Researcher: The target is a proteinase inhibitor I42 chagasin domain-containing protein from unclassified Lentisphaerota, possibly just one domain of it.

Target sequence: MHSRLFFFILLFASGMIASAKDFSIRVQQEKDNITPGGDIPVRVLMEYPPEYQPCAWLLTAFQPDVPEEFLKALGLMEKLSRAARPEWRYVNFSTTWFPAAERAAKEKRITLRTTEKWPPGDYRIVLRILFRRKVSPSPGTDKYIGSPVSFTIE

Starting nanobody: QVQLQESGGGLVQPGGSLRLSCAASGSDFDIILMGWYRQAPGKQREQVATIFNNGAPDYADSVKGRFTISRDNAKNTVYLQMNSLKPEDTAVYYCNAIYDVTPLGTEDSWGQGTQVTVSS

The predicted pose of the binder on its target:
């Protein structure tokens, strides 16, 4: 039975990457502190089977992992999942398809854009990559692989 | 569990148009991706068009410029406007929805399929 928890993919002390079998991502950030309206550029390094390709990326925020006013400020309260425990409540709030010409890469540069509406505070946002089969893609074979991106808005 | 109700298939002449609809119910879950897949006789099921909950679409090359996918999140409904239909578009069209059932754990549901036949 495989865990459905996202691995903290950061290199272990020994340099190993914790990953799901056959798929992994690792996020590298050049900065983790911004002023309001700033952006967080990230490099996403990906390992995946040759019959798959990265097709899209999306952002997921868990309610306790963002400033209290974040969801209200971005008009996301109605999209919040209805889990009984607050720490399990989340929202998928940004999605982008990779252009078809870019779906063979093992590395992507992605910019997590914020706006002036994002309140100051500490953020832990999960960046997920959608991997699809190149031939006969289907939802049953799709893989969503995530890694956290942490930063502070001062 | 998300349930999907499809409608809009039928018989149409080449160059004609059809509009498929797929309504999702039981949506206590965030439905992050909805879309259409098709299967012609003797062929594997293939993606036609998919759309994220923010309205961003992705199309198979064979339908770009002819088909338009759209989504009404208030109704949890996805639409496929099919214009300039060709005989090779003949297939059973299946709706699919992908949704999170646990924190970052996803599942999908399929509709029963609706037949589209393009014949002169």

How does the binder sit?

Modeller: All structures and outcomes here come from assessing computer-built complexes, not from measurement. Numbering is sequential along each chain. The binder's CDRs lie across the target's strands: L33, F52 and D58 meet target W97, while D100 forms a salt bridge with target R128. Framework residues reach the target's loop around P139.

Researcher: What about the substitutions D to Y at position 30 and L to M at 33, both in CDR1?

Modeller: Together they are computed to be unfavorable. Y30 trades a hydrogen bond to target N92 for packing and a bond to its backbone. M33 leaves target W97 and only grazes other residues. Either could be responsible.

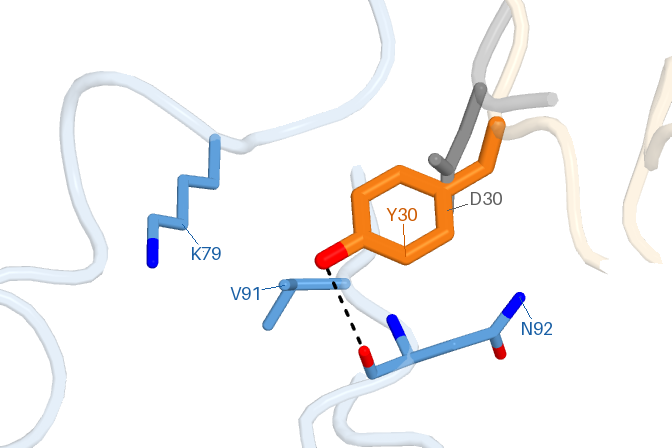
D to Y at position 30 near target V91 and N92, with the old side chain gray, the new one orange and target residues blue. The close-ups each come from a single predicted structure, whose polar contacts are dashed; the text follows the consensus of the predictions, so the two can differ.

Researcher: And F to Y at position 52, in CDR2?

Modeller: That is predicted to be very harmful. F52 packs against target A56, L58, T95 and W97, whereas the variant has no reliable placement. This largely nonpolar patch may not accommodate a hydroxyl.

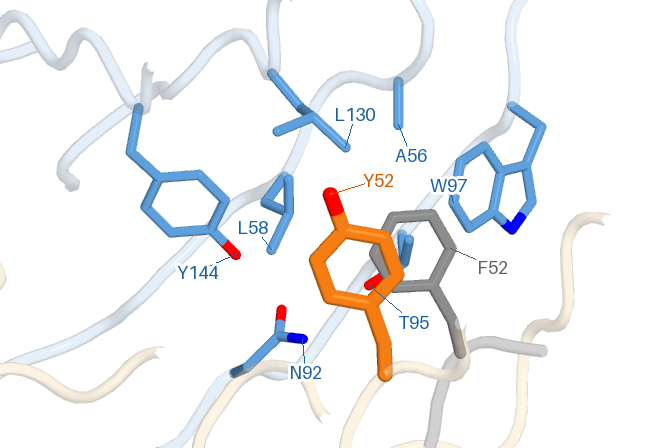
F to Y at position 52, with target A56, L58, T95 and W97.

Researcher: In CDR3, P to Y at position 103 with D to E at 108?

Modeller: The pair is computed to be strongly unfavorable. P103 rests on target F62 and W88, and D108 on target P139. With both enlarged, the binding mode becomes uncertain, and the effects cannot be separated.

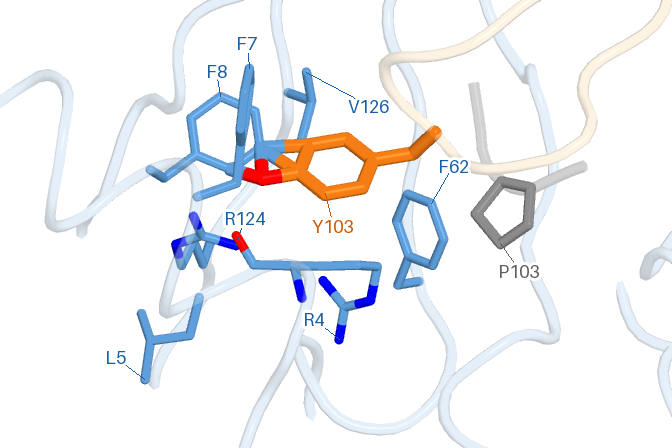
P to Y at position 103, near target F7, F8 and F62.

Researcher: N to F at position 96, also in CDR3?

Modeller: It is predicted to be very harmful, leaving no dependable complex. N96 sits against target P139, where a phenyl ring probably lacks room.

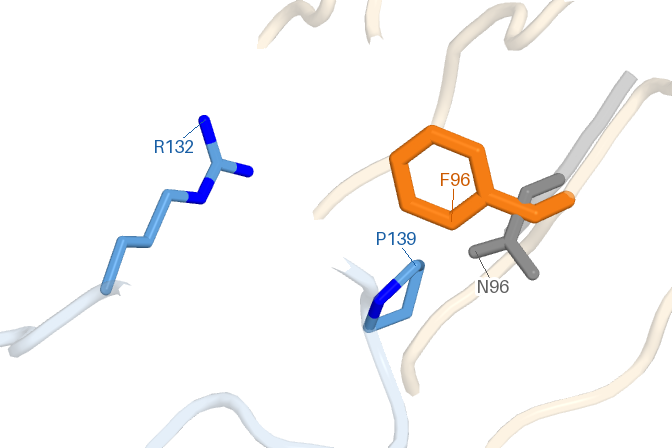
N to F at position 96, with target R132 and P139.

Researcher: How does L to Y at position 33 fare?

Modeller: This variant is computed to be highly unfavorable. Leucine packs on target W97; with tyrosine, the binder finds no convincing orientation. The ring may be too bulky.

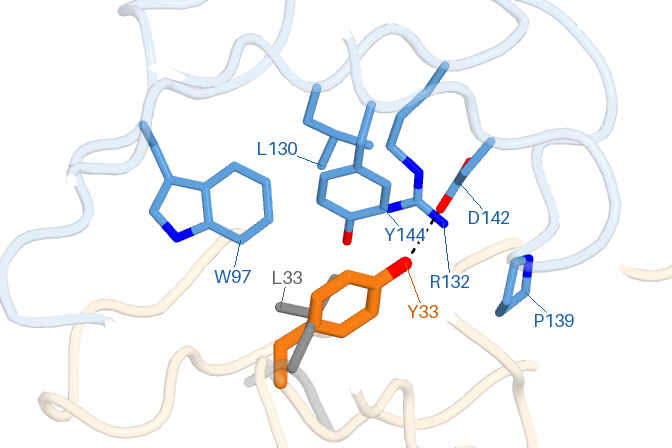
L to Y at position 33, with target W97, L130 and Y144.

Researcher: N to D at position 54, in CDR2?

Modeller: It is predicted to be harmless, with no gain. Aspartate keeps asparagine's hydrogen bonds to target T95, though some packing fades elsewhere. Similar shapes seem to serve equally, so the incumbent, the best design so far, stays.

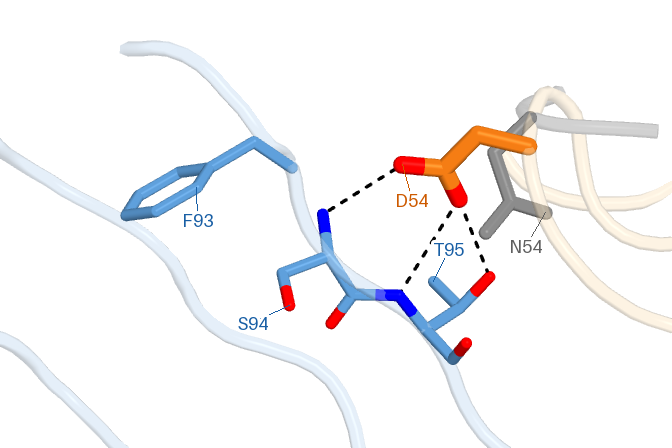
N to D at position 54, beside target S94 and T95.

Researcher: D to S at position 100, in CDR3?

Modeller: That is computed to be unfavorable. Serine hydrogen-bonds to target Y90 but gives up the bond to target N92 and the R128 salt bridge. It is probably too small to compensate.

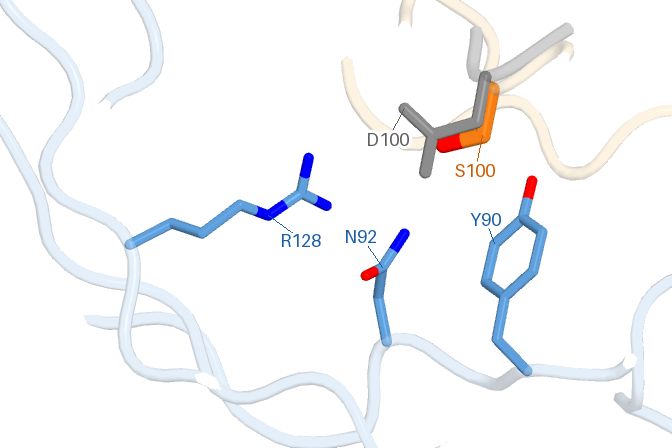
D to S at position 100, with target Y90, N92 and R128.

Researcher: What about L to I at position 33?

Modeller: The substitution is predicted to be helpful and enters the incumbent. Isoleucine still packs on target W97, but the binder shifts. Framework Y37 gains packing on target R132 and P137, and Q44 on target V135, while D30 and I32 lose contacts. Branching nearer the backbone may suit this seating.

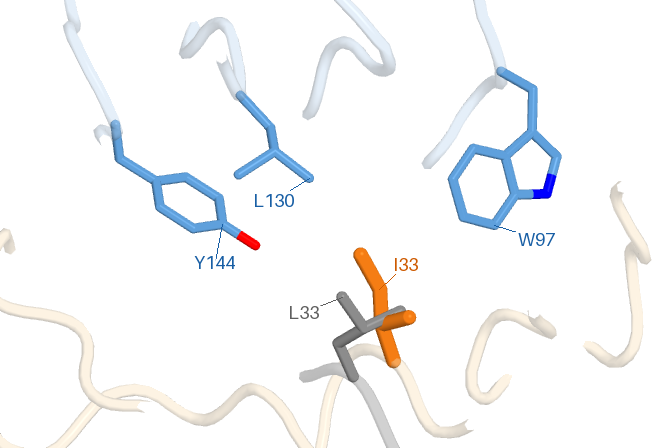
L to I at position 33, with target W97, L130 and Y144.

Researcher: T to F at position 50, in CDR2?

Modeller: It is computed to be severely unfavorable, and the complex cannot be placed with confidence. Threonine already touches target W97, so a large ring probably crowds it.

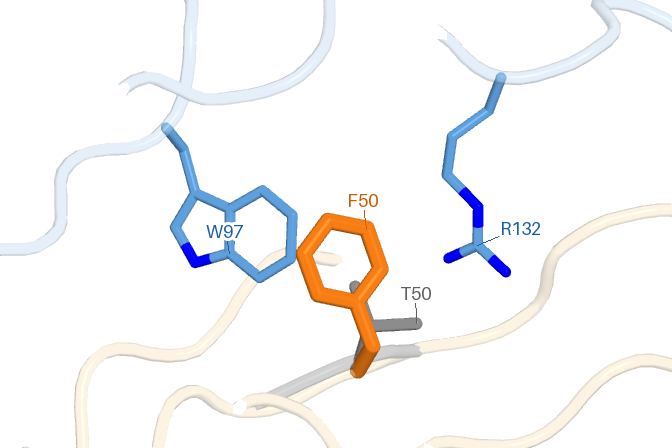
T to F at position 50, laid onto the earlier design's pose, with target W97 and R132.

Researcher: And F to L at position 52?

Modeller: Leucine is predicted to be helpful and is carried forward. It loses target A56 but retains T95, T96 and W97. Binder D30 regains its bond to target N92, I98 reaches target R132, and N54 switches to the backbone of target T95. A smaller hydrophobe may let its neighbors settle.

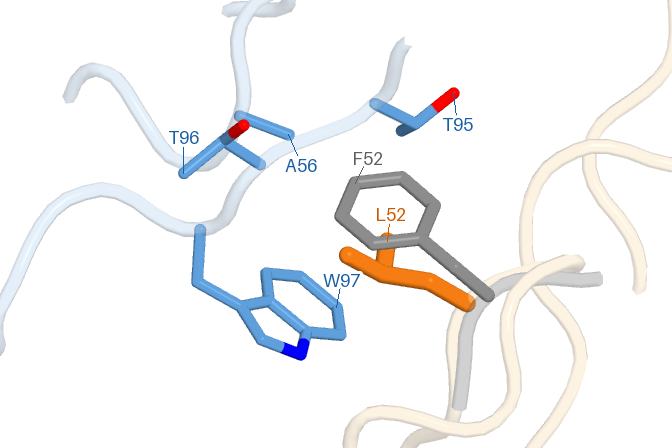
F to L at position 52, with target A56, T95, T96 and W97.

Researcher: L back to F at position 52, plus L to I at 104 in CDR3?

Modeller: Together they are predicted to be very harmful. F52 recovers target A56, and residue 104 moves from target L11 to F6. Binder D30 loses its bond to target N92, and D108 its salt bridge with target R132. The reversal probably contributes, given the previous variant, but isoleucine's share is unknown.

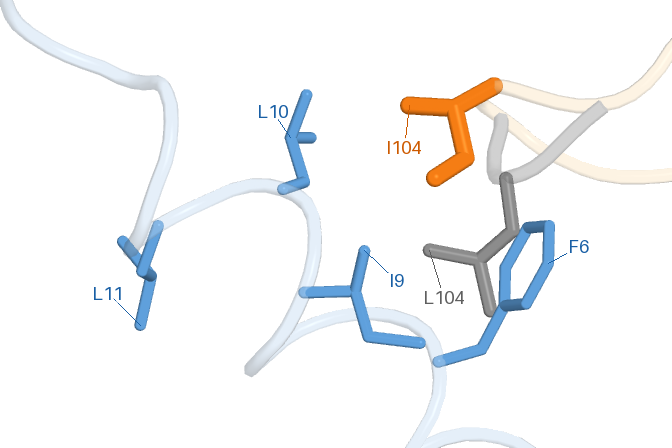
L to I at position 104, with target F6 and L11.

Researcher: G to S at position 105, in CDR3?

Modeller: That is computed to be neutral and is not kept. Neither residue makes lasting contact with the target.

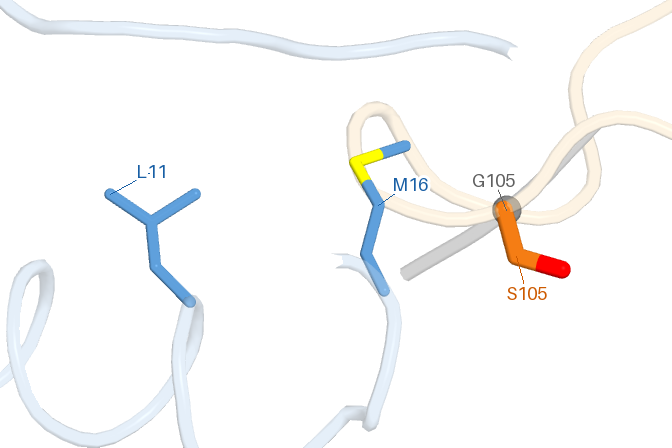
G to S at position 105, with target L11 and M16.

Researcher: P to D at position 103 with L to E at 104?

Modeller: This pair is computed to be favorable, giving a new incumbent. D103 keeps target F62 and Y90, exchanges W88 for A83, and adds hydrogen bonds involving backbone atoms with target A84, Y90 and R128. E104 leaves target L11 for A84, and binder T102 gains contacts too. The loop seems better anchored, though neither substitution can be credited alone.

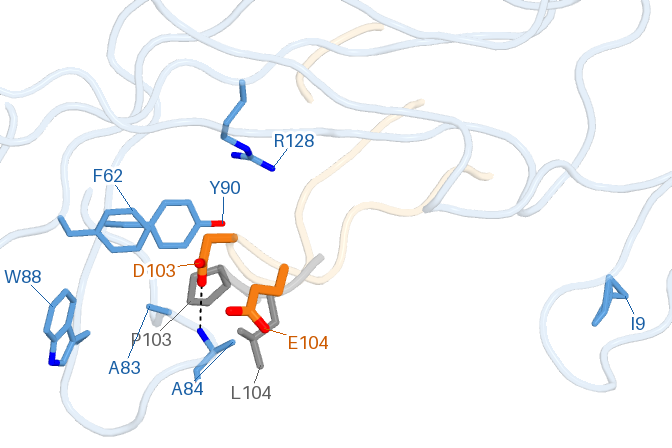
P to D at position 103 and L to E at 104, with target F62, A84, Y90 and R128.

Researcher: G to R at position 105?

Modeller: It is predicted to be harmless but no improvement, so glycine stays. Arginine finds no stable partner either, suggesting this position faces solvent.

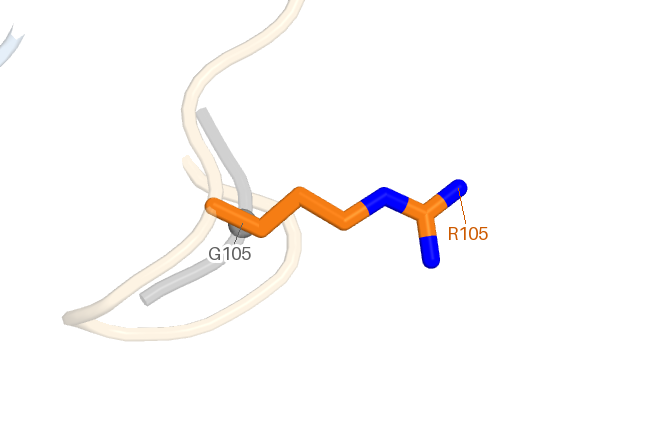
G to R at position 105, with no target residue close enough to draw.

Researcher: V to I at position 101, in CDR3?

Modeller: The effect is computed to be neutral, and the incumbent stands. Valine only brushes target R82, and isoleucine holds no contact, so little seems at stake.

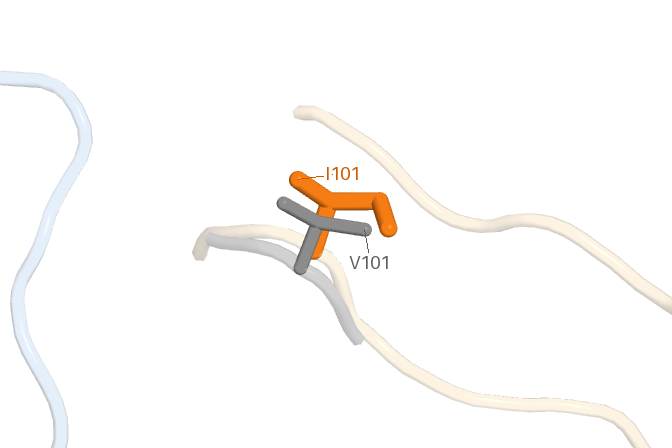
V to I at position 101, with no target residue near enough to show.

Researcher: T to S at position 50 with D to L at 100?

Modeller: The combination is predicted to be helpful and is kept. S50 still touches target W97. L100 replaces aspartate's hydrogen bonds and R128 salt bridge with packing on target L58, N92 and Y144, while binder I98 gains target L130. Unlike serine at 100, leucine may repay the lost polar contacts by covering nonpolar surface, but its effect is not isolated.

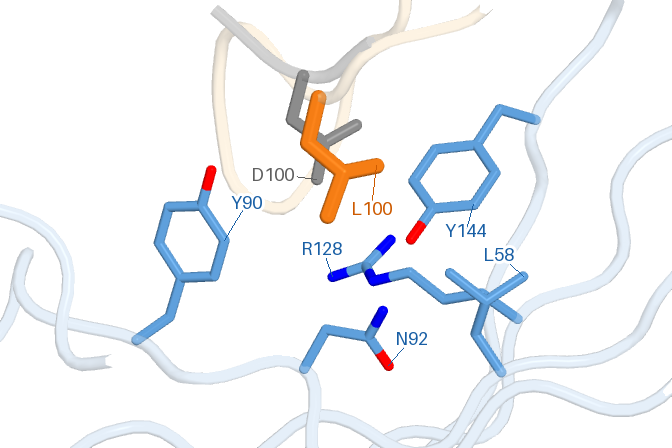
D to L at position 100, with target L58, N92, R128 and Y144.

Researcher: Which design is best overall?

Modeller: That one, carrying I33, S50, L52, L100, D103 and E104. It is computed to be far more favorable than the start, with a confidently modelled interface.

Final sequence: QVQLQESGGGLVQPGGSLRLSCAASGSDFDIIIMGWYRQAPGKQREQVASILNNGAPDYADSVKGRFTISRDNAKNTVYLQMNSLKPEDTAVYYCNAIYLVTDEGTEDSWGQGTQVTVSS

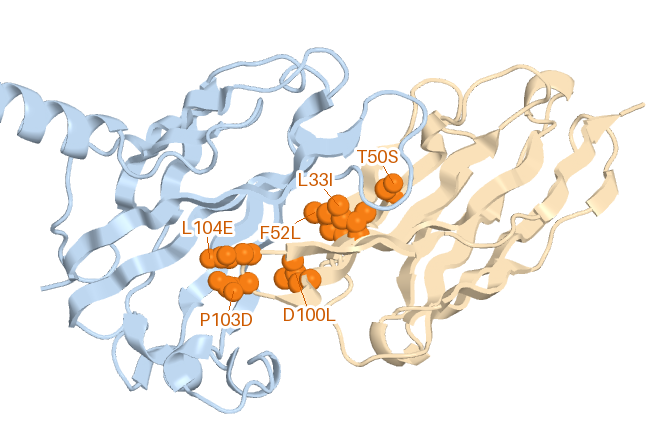
The final complex, with the target pale blue, the binder pale orange and side chains that differ from the start as orange spheres.

Researcher: What does this target want from a binder?

Modeller: The predictions favor compact side chains around target W97: isoleucine at binder position 33, leucine at 52 and a small residue at 50, with D58 bridging to target R103. Aliphatic I98 and L100 cover target L130, L58 and Y144. Acidic D103 and D108 pair with target R128 and R132, while N96 and Y37 hydrogen-bond to R132 and W110 packs on target P137 and P139.

Binder positions 54, 101 and 105 tolerate the substitutions tried. The predictions argue against aromatic rings at 33, 50 and 96, tyrosine at 52, and serine in place of aspartate at 100.